Q: A tryptophan sits on a strand of the target, a MoaD/ThiS family protein from TACK group archaea, and a nanobody faces it.

The target is MSRWGSMKIKVFNPLSEKLGFKEKEVHLVAPIKVKDIEVLSEVRLEDYLISKNKREIITSEAEVSEQDEIWILPIVDGG

The starting nanobody is DVQLQASGGGSVQAGGSLRLSCVASQNIEDMDYMGWYRQVPGSQRERVALILGEVTHYAGSVEGRFTISRDNAKNSIYLQMNNLKPEDSAVYYCRAHLGESYWGQGTQVTVSS

Predicted structure:
Amino acid sequence: MSRWGSMKIKVFNPLSEKLGFKEKEVHLVAPIKVKDIEVLSEVRLEDYLISKNKREIITSEAEVSEQDEIWILPIVDGG
Amino acid sequence: DVQLQASGGGSVQAGGSLRLSCVASQNIEDMDYMGWYRQVPGSQRERVALILGEVTHYAGSVEGRFTISRDNAKNSIYLQMNNLKPEDSAVYYCRAHLGESYWGQGTQVTVSS
């Protein structure tokens, strides 16, 4: 029996310090919007650039699924 | 530590072109991301262009005029700046992120009308 799928989230400073992780796996059974991901629920996603699979920039309204990797990057210079 | 050396700045009339280069001391394929930033005195440094994997992203004010590119064999990224405007005048910095951010020394771009 294979495990349910998971997606990866990578965040960078200063957000990673606020959230307490640099990388997190999130287990999904169905596609979900980025804004609905629980570990990101306190993040103002409009303040960030969101990369999907290092191939496209998406909005917080875009759906992601198991096997996707998203990176949450700062829009302004802050480290 | 990652060491970055930016070059290619200069003075040009509006409508002209410049190409900035940034050479890294480590394999740029290992970076989380790289980019170009600019700063005018009294303002915070702003992102101009970002490259990460197959993705490039640009500030709206330069989209369509600037192109970021990468040459892994030379451990370099570039910024081709076309149709330059006086508001593009700034010190330009390259950045590499590998666990933390590393910055090159700035290169001045001055665009006269």

What surrounds that tryptophan?

A: With both chains numbered sequentially, not by an antibody scheme, the target's Trp71 shares the site with Phe12, Leu73 and the charged Lys10, Lys54 and Arg55. Every structure and outcome here is computed, not measured.

Q: How would you describe the impact of the nanobody mutations D32Q and R95V on binding?

A: Strongly negative, by prediction. In CDR1, Asp32 forms a salt bridge with the target's Lys10, while Arg95 in CDR3 hydrogen-bonds to the target's Gly79 backbone. Both charges go, and the candidate has no reliable placement. Either loss could matter.

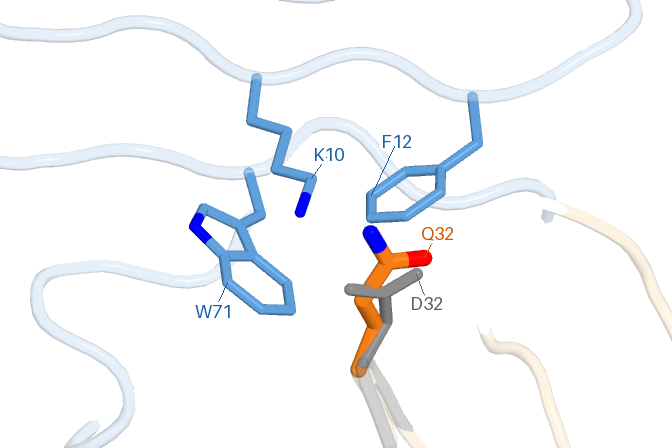
D32Q, overlaid on the earlier pose near Lys10, Phe12 and Trp71, with the old side chain gray, the new orange and target residues blue. These views use one predicted model apiece and draw its polar contacts as dashes; some don't hold up in repeat predictions, and the text doesn't count them.

Q: Would a G53W variant bind less well than the incumbent?

A: Yes, it is predicted to. Gly53 in CDR2 only grazes the target's Lys54. Tryptophan leans on that lysine, but the neighboring Glu54 loses its backbone hydrogen bond to it and Val55 loses contact too. The bulk probably displaces the loop.

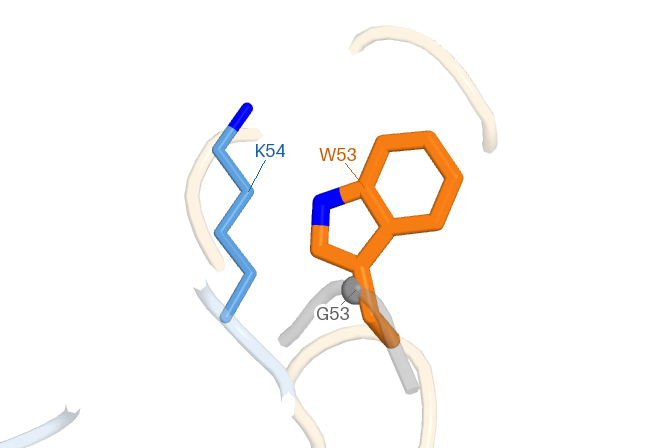
G53W beside the target's Lys54.

Q: With D32E and L52F, would binding get stronger?

A: Yes, in the model, and this becomes the incumbent. Glu32 keeps the target's Lys10, Phe12 and Trp71 as partners. In CDR2, Phe52 retains leucine's contacts with Lys54, Trp71 and Leu73 and adds Ser51. The ring may fill that patch better, though neither mutation can be credited alone.

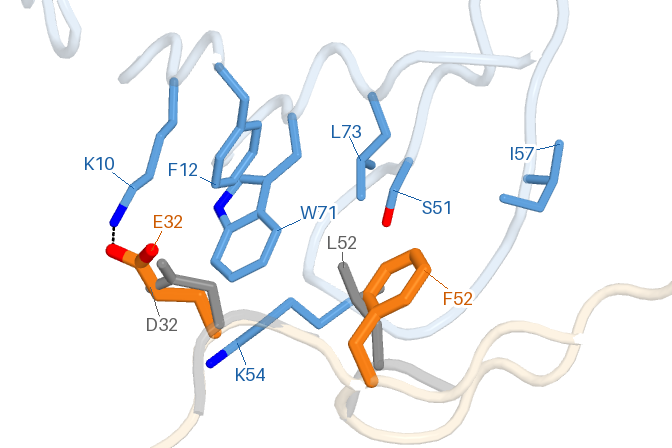
L52F and D32E among the target's Lys10, Phe12, Ser51, Trp71 and Leu73.

Q: What happens to affinity with F52Q and V55D?

A: Predicted affinity falls steeply. Phe52 covers a largely nonpolar patch, and Val55 lies along the target from Lys54 to Ile57. With both made polar, no credible complex emerges, perhaps because burying such groups is costly.

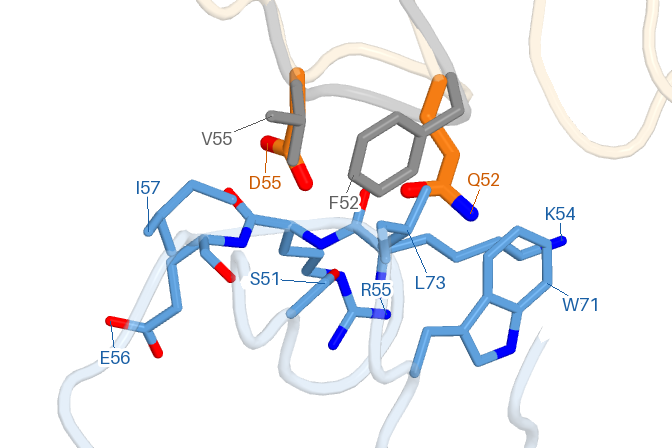
F52Q and V55D, overlaid on the earlier pose near the target's Ile57, Trp71 and Leu73.

Q: What is the impact of F52Y alone?

A: Strongly negative, most likely, as modelled. Tyrosine only adds a hydroxyl, yet the binding position becomes uncertain. The space by the target's Ser51, Trp71 and Leu73 may offer it neither room nor a partner.

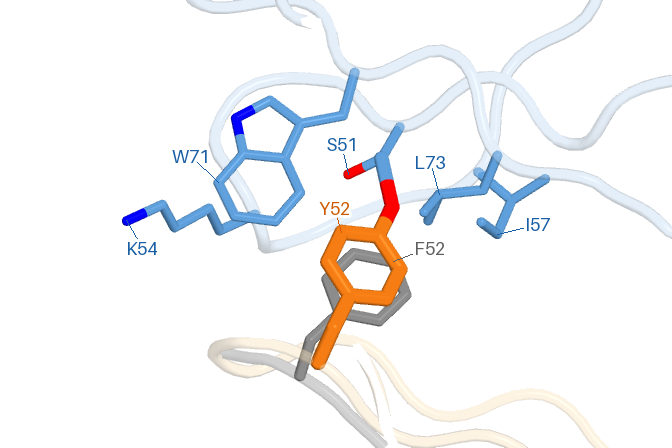
F52Y near the target's Ser51, Trp71 and Leu73.

Q: Would a variant with F52S and V55Y bind less well?

A: Yes, far less well by prediction, with no dependable pose. Serine gives up the ring against the target's Trp71, while tyrosine may crowd the stretch that valine fits. Their effects cannot be separated.

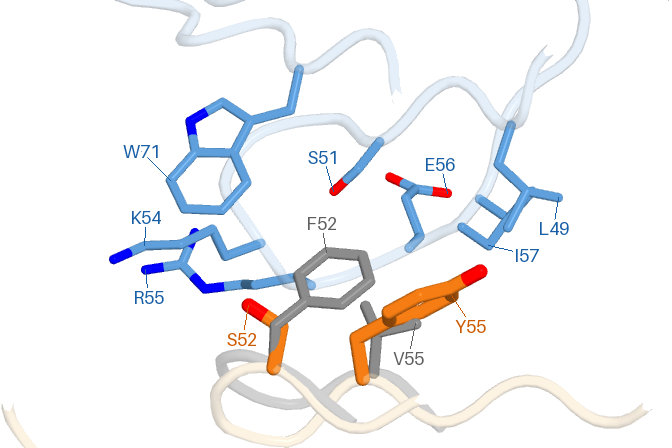
V55Y and F52S, overlaid on the earlier pose near the target's Arg55, Ile57 and Trp71.

Q: Would Y33F strengthen binding?

A: No, it is expected to weaken instead. Either ring at this CDR1 position rests against the target's Phe12 and Leu73, so the contacts do not explain the hydroxyl's value.

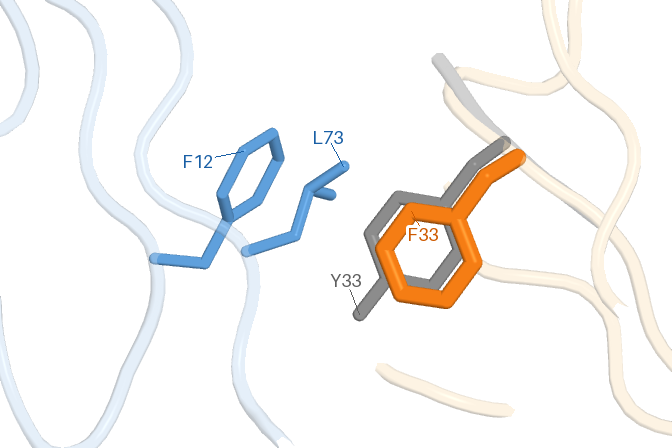
Y33F against the target's Phe12 and Leu73.

Q: What happens to affinity with V55T?

A: Computed affinity drops sharply. Threonine hydrogen-bonds to the backbone of the target's Lys54 and Arg55, but of valine's packing partners only Ileu57 remains. Nonpolar fit seems worth more here than added hydrogen bonds.

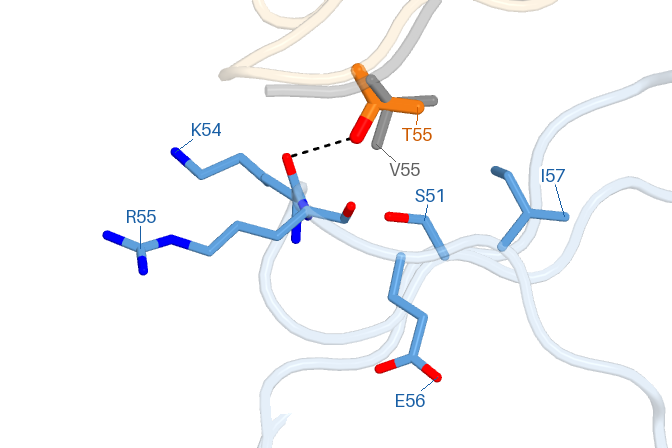
V55T along the target's Lys54, Arg55, Glu56 and Ile57.

Q: How would you describe the impact of E54W?

A: Negative, the model suggests. Tryptophan keeps the backbone hydrogen bond to the target's Lys54 and still touches Arg55, but cannot make glutamate's salt bridge with it. The lost charge or the added bulk could be responsible.

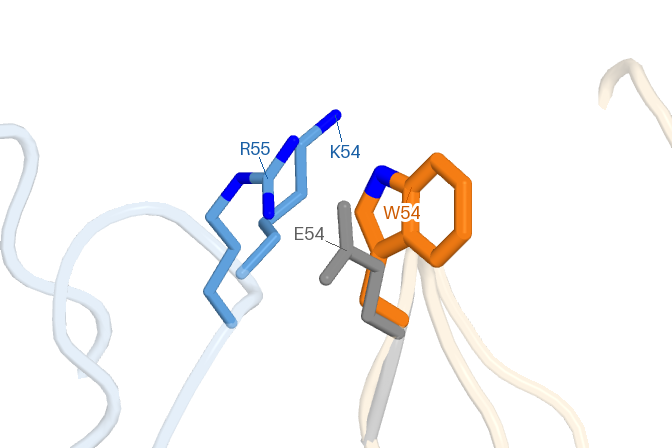
E54W beside the target's Lys54 and Arg55.

Q: Would a variant with L50G and F52M bind less well?

A: Yes, predicted binding is much poorer, and the pose is unresolved. Leu50 in CDR2 only brushes the target's Leu49 and Leu73, but may support its own loop. Glycine removes that side chain, while methionine replaces Phe52's rigid ring with a flexible chain. Either could be at fault.

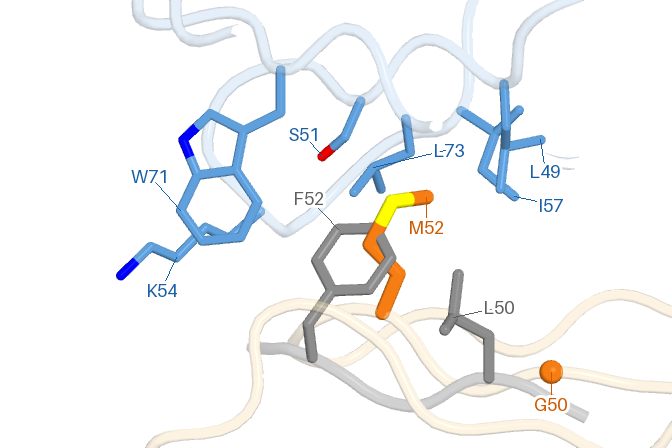
F52M and L50G near the target's Leu49, Trp71 and Leu73.

Q: Would H57N make binding stronger?

A: Yes, by prediction, and it is carried forward. Like histidine, Asn57 in CDR2 touches the target's Leu49. The differences lie in the framework: Tyr37 gains a hydrogen bond to the target's Pro74 backbone, and Arg45 pairs backbones with Asp77. Arg47 trades its side-chain bonds to Pro74 and Ile75 for backbone pairing with Ile75. The smaller residue may let the target's tail settle differently.

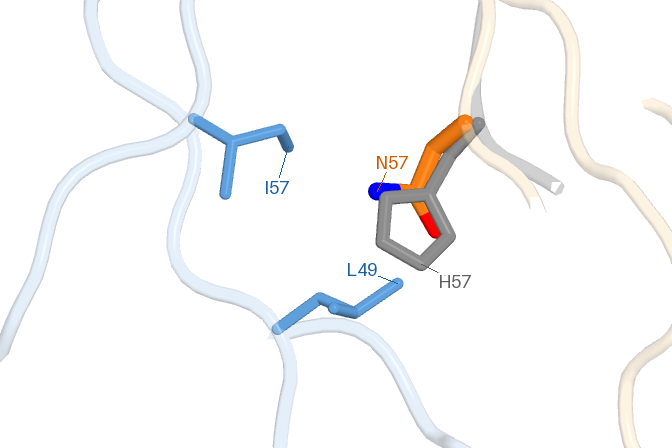
H57N near the target's Leu49 and Ile57.

Q: What does L50Q do to affinity?

A: Modelled affinity falls heavily, and no convincing pose remains. Leu50 now only skims the target's Leu49 and Pro74, so its value may lie in nonpolar support for CDR2, which glutamine supplies poorly.

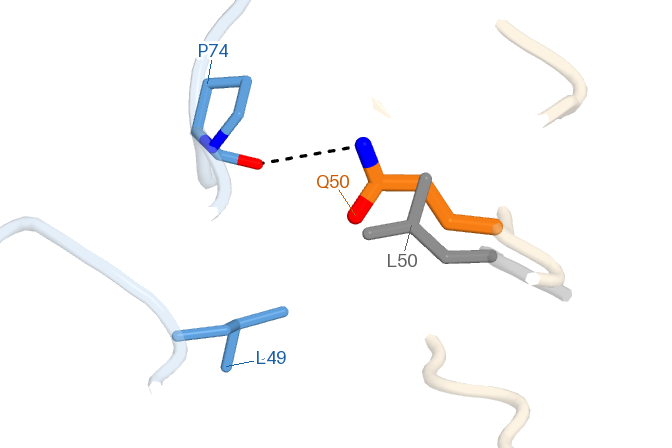
L50Q near the target's Leu49 and Pro74.

Q: What is the impact of G53W on this newer incumbent?

A: Strongly negative, by prediction. Tryptophan reaches the target's Lys54 and Trp71, but Glu54 again loses its backbone bond, Phe52 leaves Lys54, and Arg45 leaves Gly79. The new contacts seem to come at the expense of better ones.

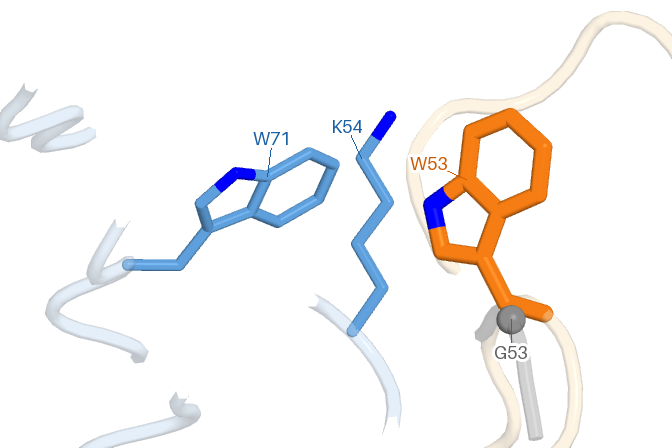
G53W against the target's Lys54 and Trp71.

Q: Would an H97E variant bind less well?

A: No, it is predicted to bind better and becomes the incumbent. Glu97 in CDR3 keeps histidine's contact with the target's Phe12. Nearby, Arg95 gains a hydrogen bond to the target's Asn13 backbone, although Glu54 loses its salt bridge with Arg55. Glutamate may help position Arg95.

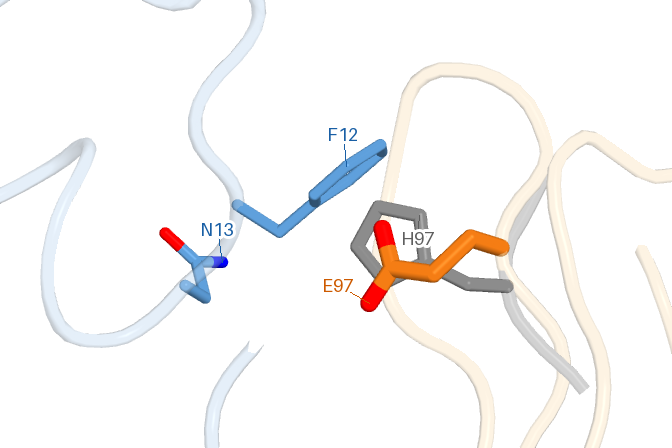
H97E near the target's Phe12 and Asn13.

Q: Would E97M strengthen binding?

A: No, computed binding weakens greatly. Methionine still touches the target's Phe12, but Arg95 loses its bond to Asn13, and Tyr33 and Tyr37 both lose Pro74. That fits a role for glutamate in organizing its neighbors.

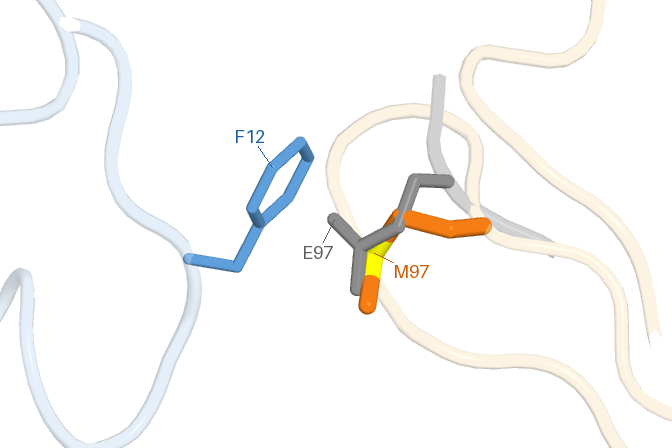
E97M against the target's Phe12.

Q: What happens to affinity with E54D and N57I?

A: Expected affinity falls a long way. Asp54 restores a salt bridge to the target's Arg55, and the binder's Ile57 touches the target's Ile57 as well as Leu49. However, Tyr37 loses Pro74, and Arg45 loses Asp77 and Gly79. This undoes bonds that arrive with Asn57, which casts suspicion on isoleucine without isolating it.

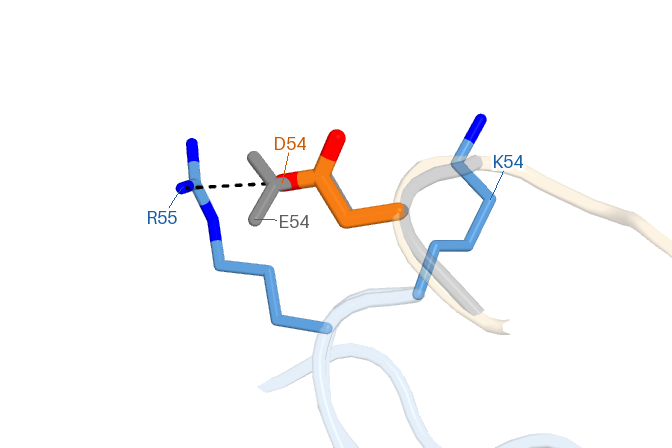
E54D beside the target's Lys54 and Arg55.

Q: Which design comes out best?

A: The one with D32E, L52F, H57N and H97E. It has a confidently modelled interface and is predicted to bind far better than the start.

Its sequence is DVQLQASGGGSVQAGGSLRLSCVASQNIEDMEYMGWYRQVPGSQRERVALIFGEVTNYAGSVEGRFTISRDNAKNSIYLQMNNLKPEDSAVYYCRAELGESYWGQGTQVTVSS

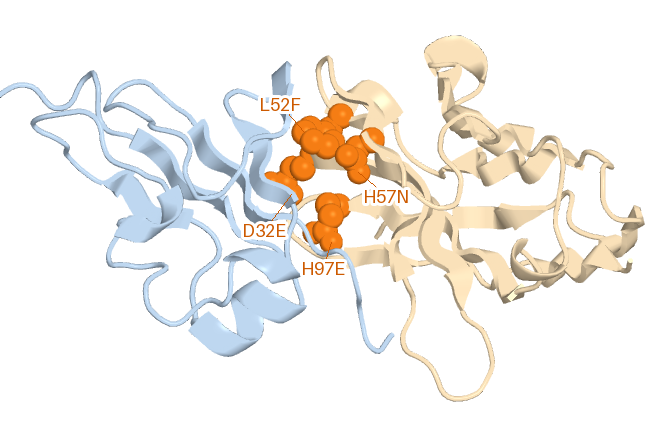
The final complex, with the target pale blue, the binder pale orange and side chains that differ from the start as orange spheres.

Q: What does this target want from a binder?

A: The predictions favor a nonpolar CDR2 core: Phe52 against the target's Trp71 and Leu73, Val55 along Lys54 to Ile57, and Leu50 in support. Gly53 leaves room for Glu54 to pair backbones with the target's Lys54. In CDR1, they favor an acid at 32 facing Lys10 and tyrosine at 33 against Phe12.

Asn57 and Glu97 appear to help indirectly. With them in place, the binder's Tyr37, Arg45 and Arg47 hold the backbone of the target's tail, and Arg95 links Asn13 and Asp77.

The predictions disfavor polar groups at 50, 52 and 55, tryptophan at 53 or 54, phenylalanine at 33 and methionine at 97. Above all, avoid buying a local contact at the cost of backbone hydrogen bonds elsewhere.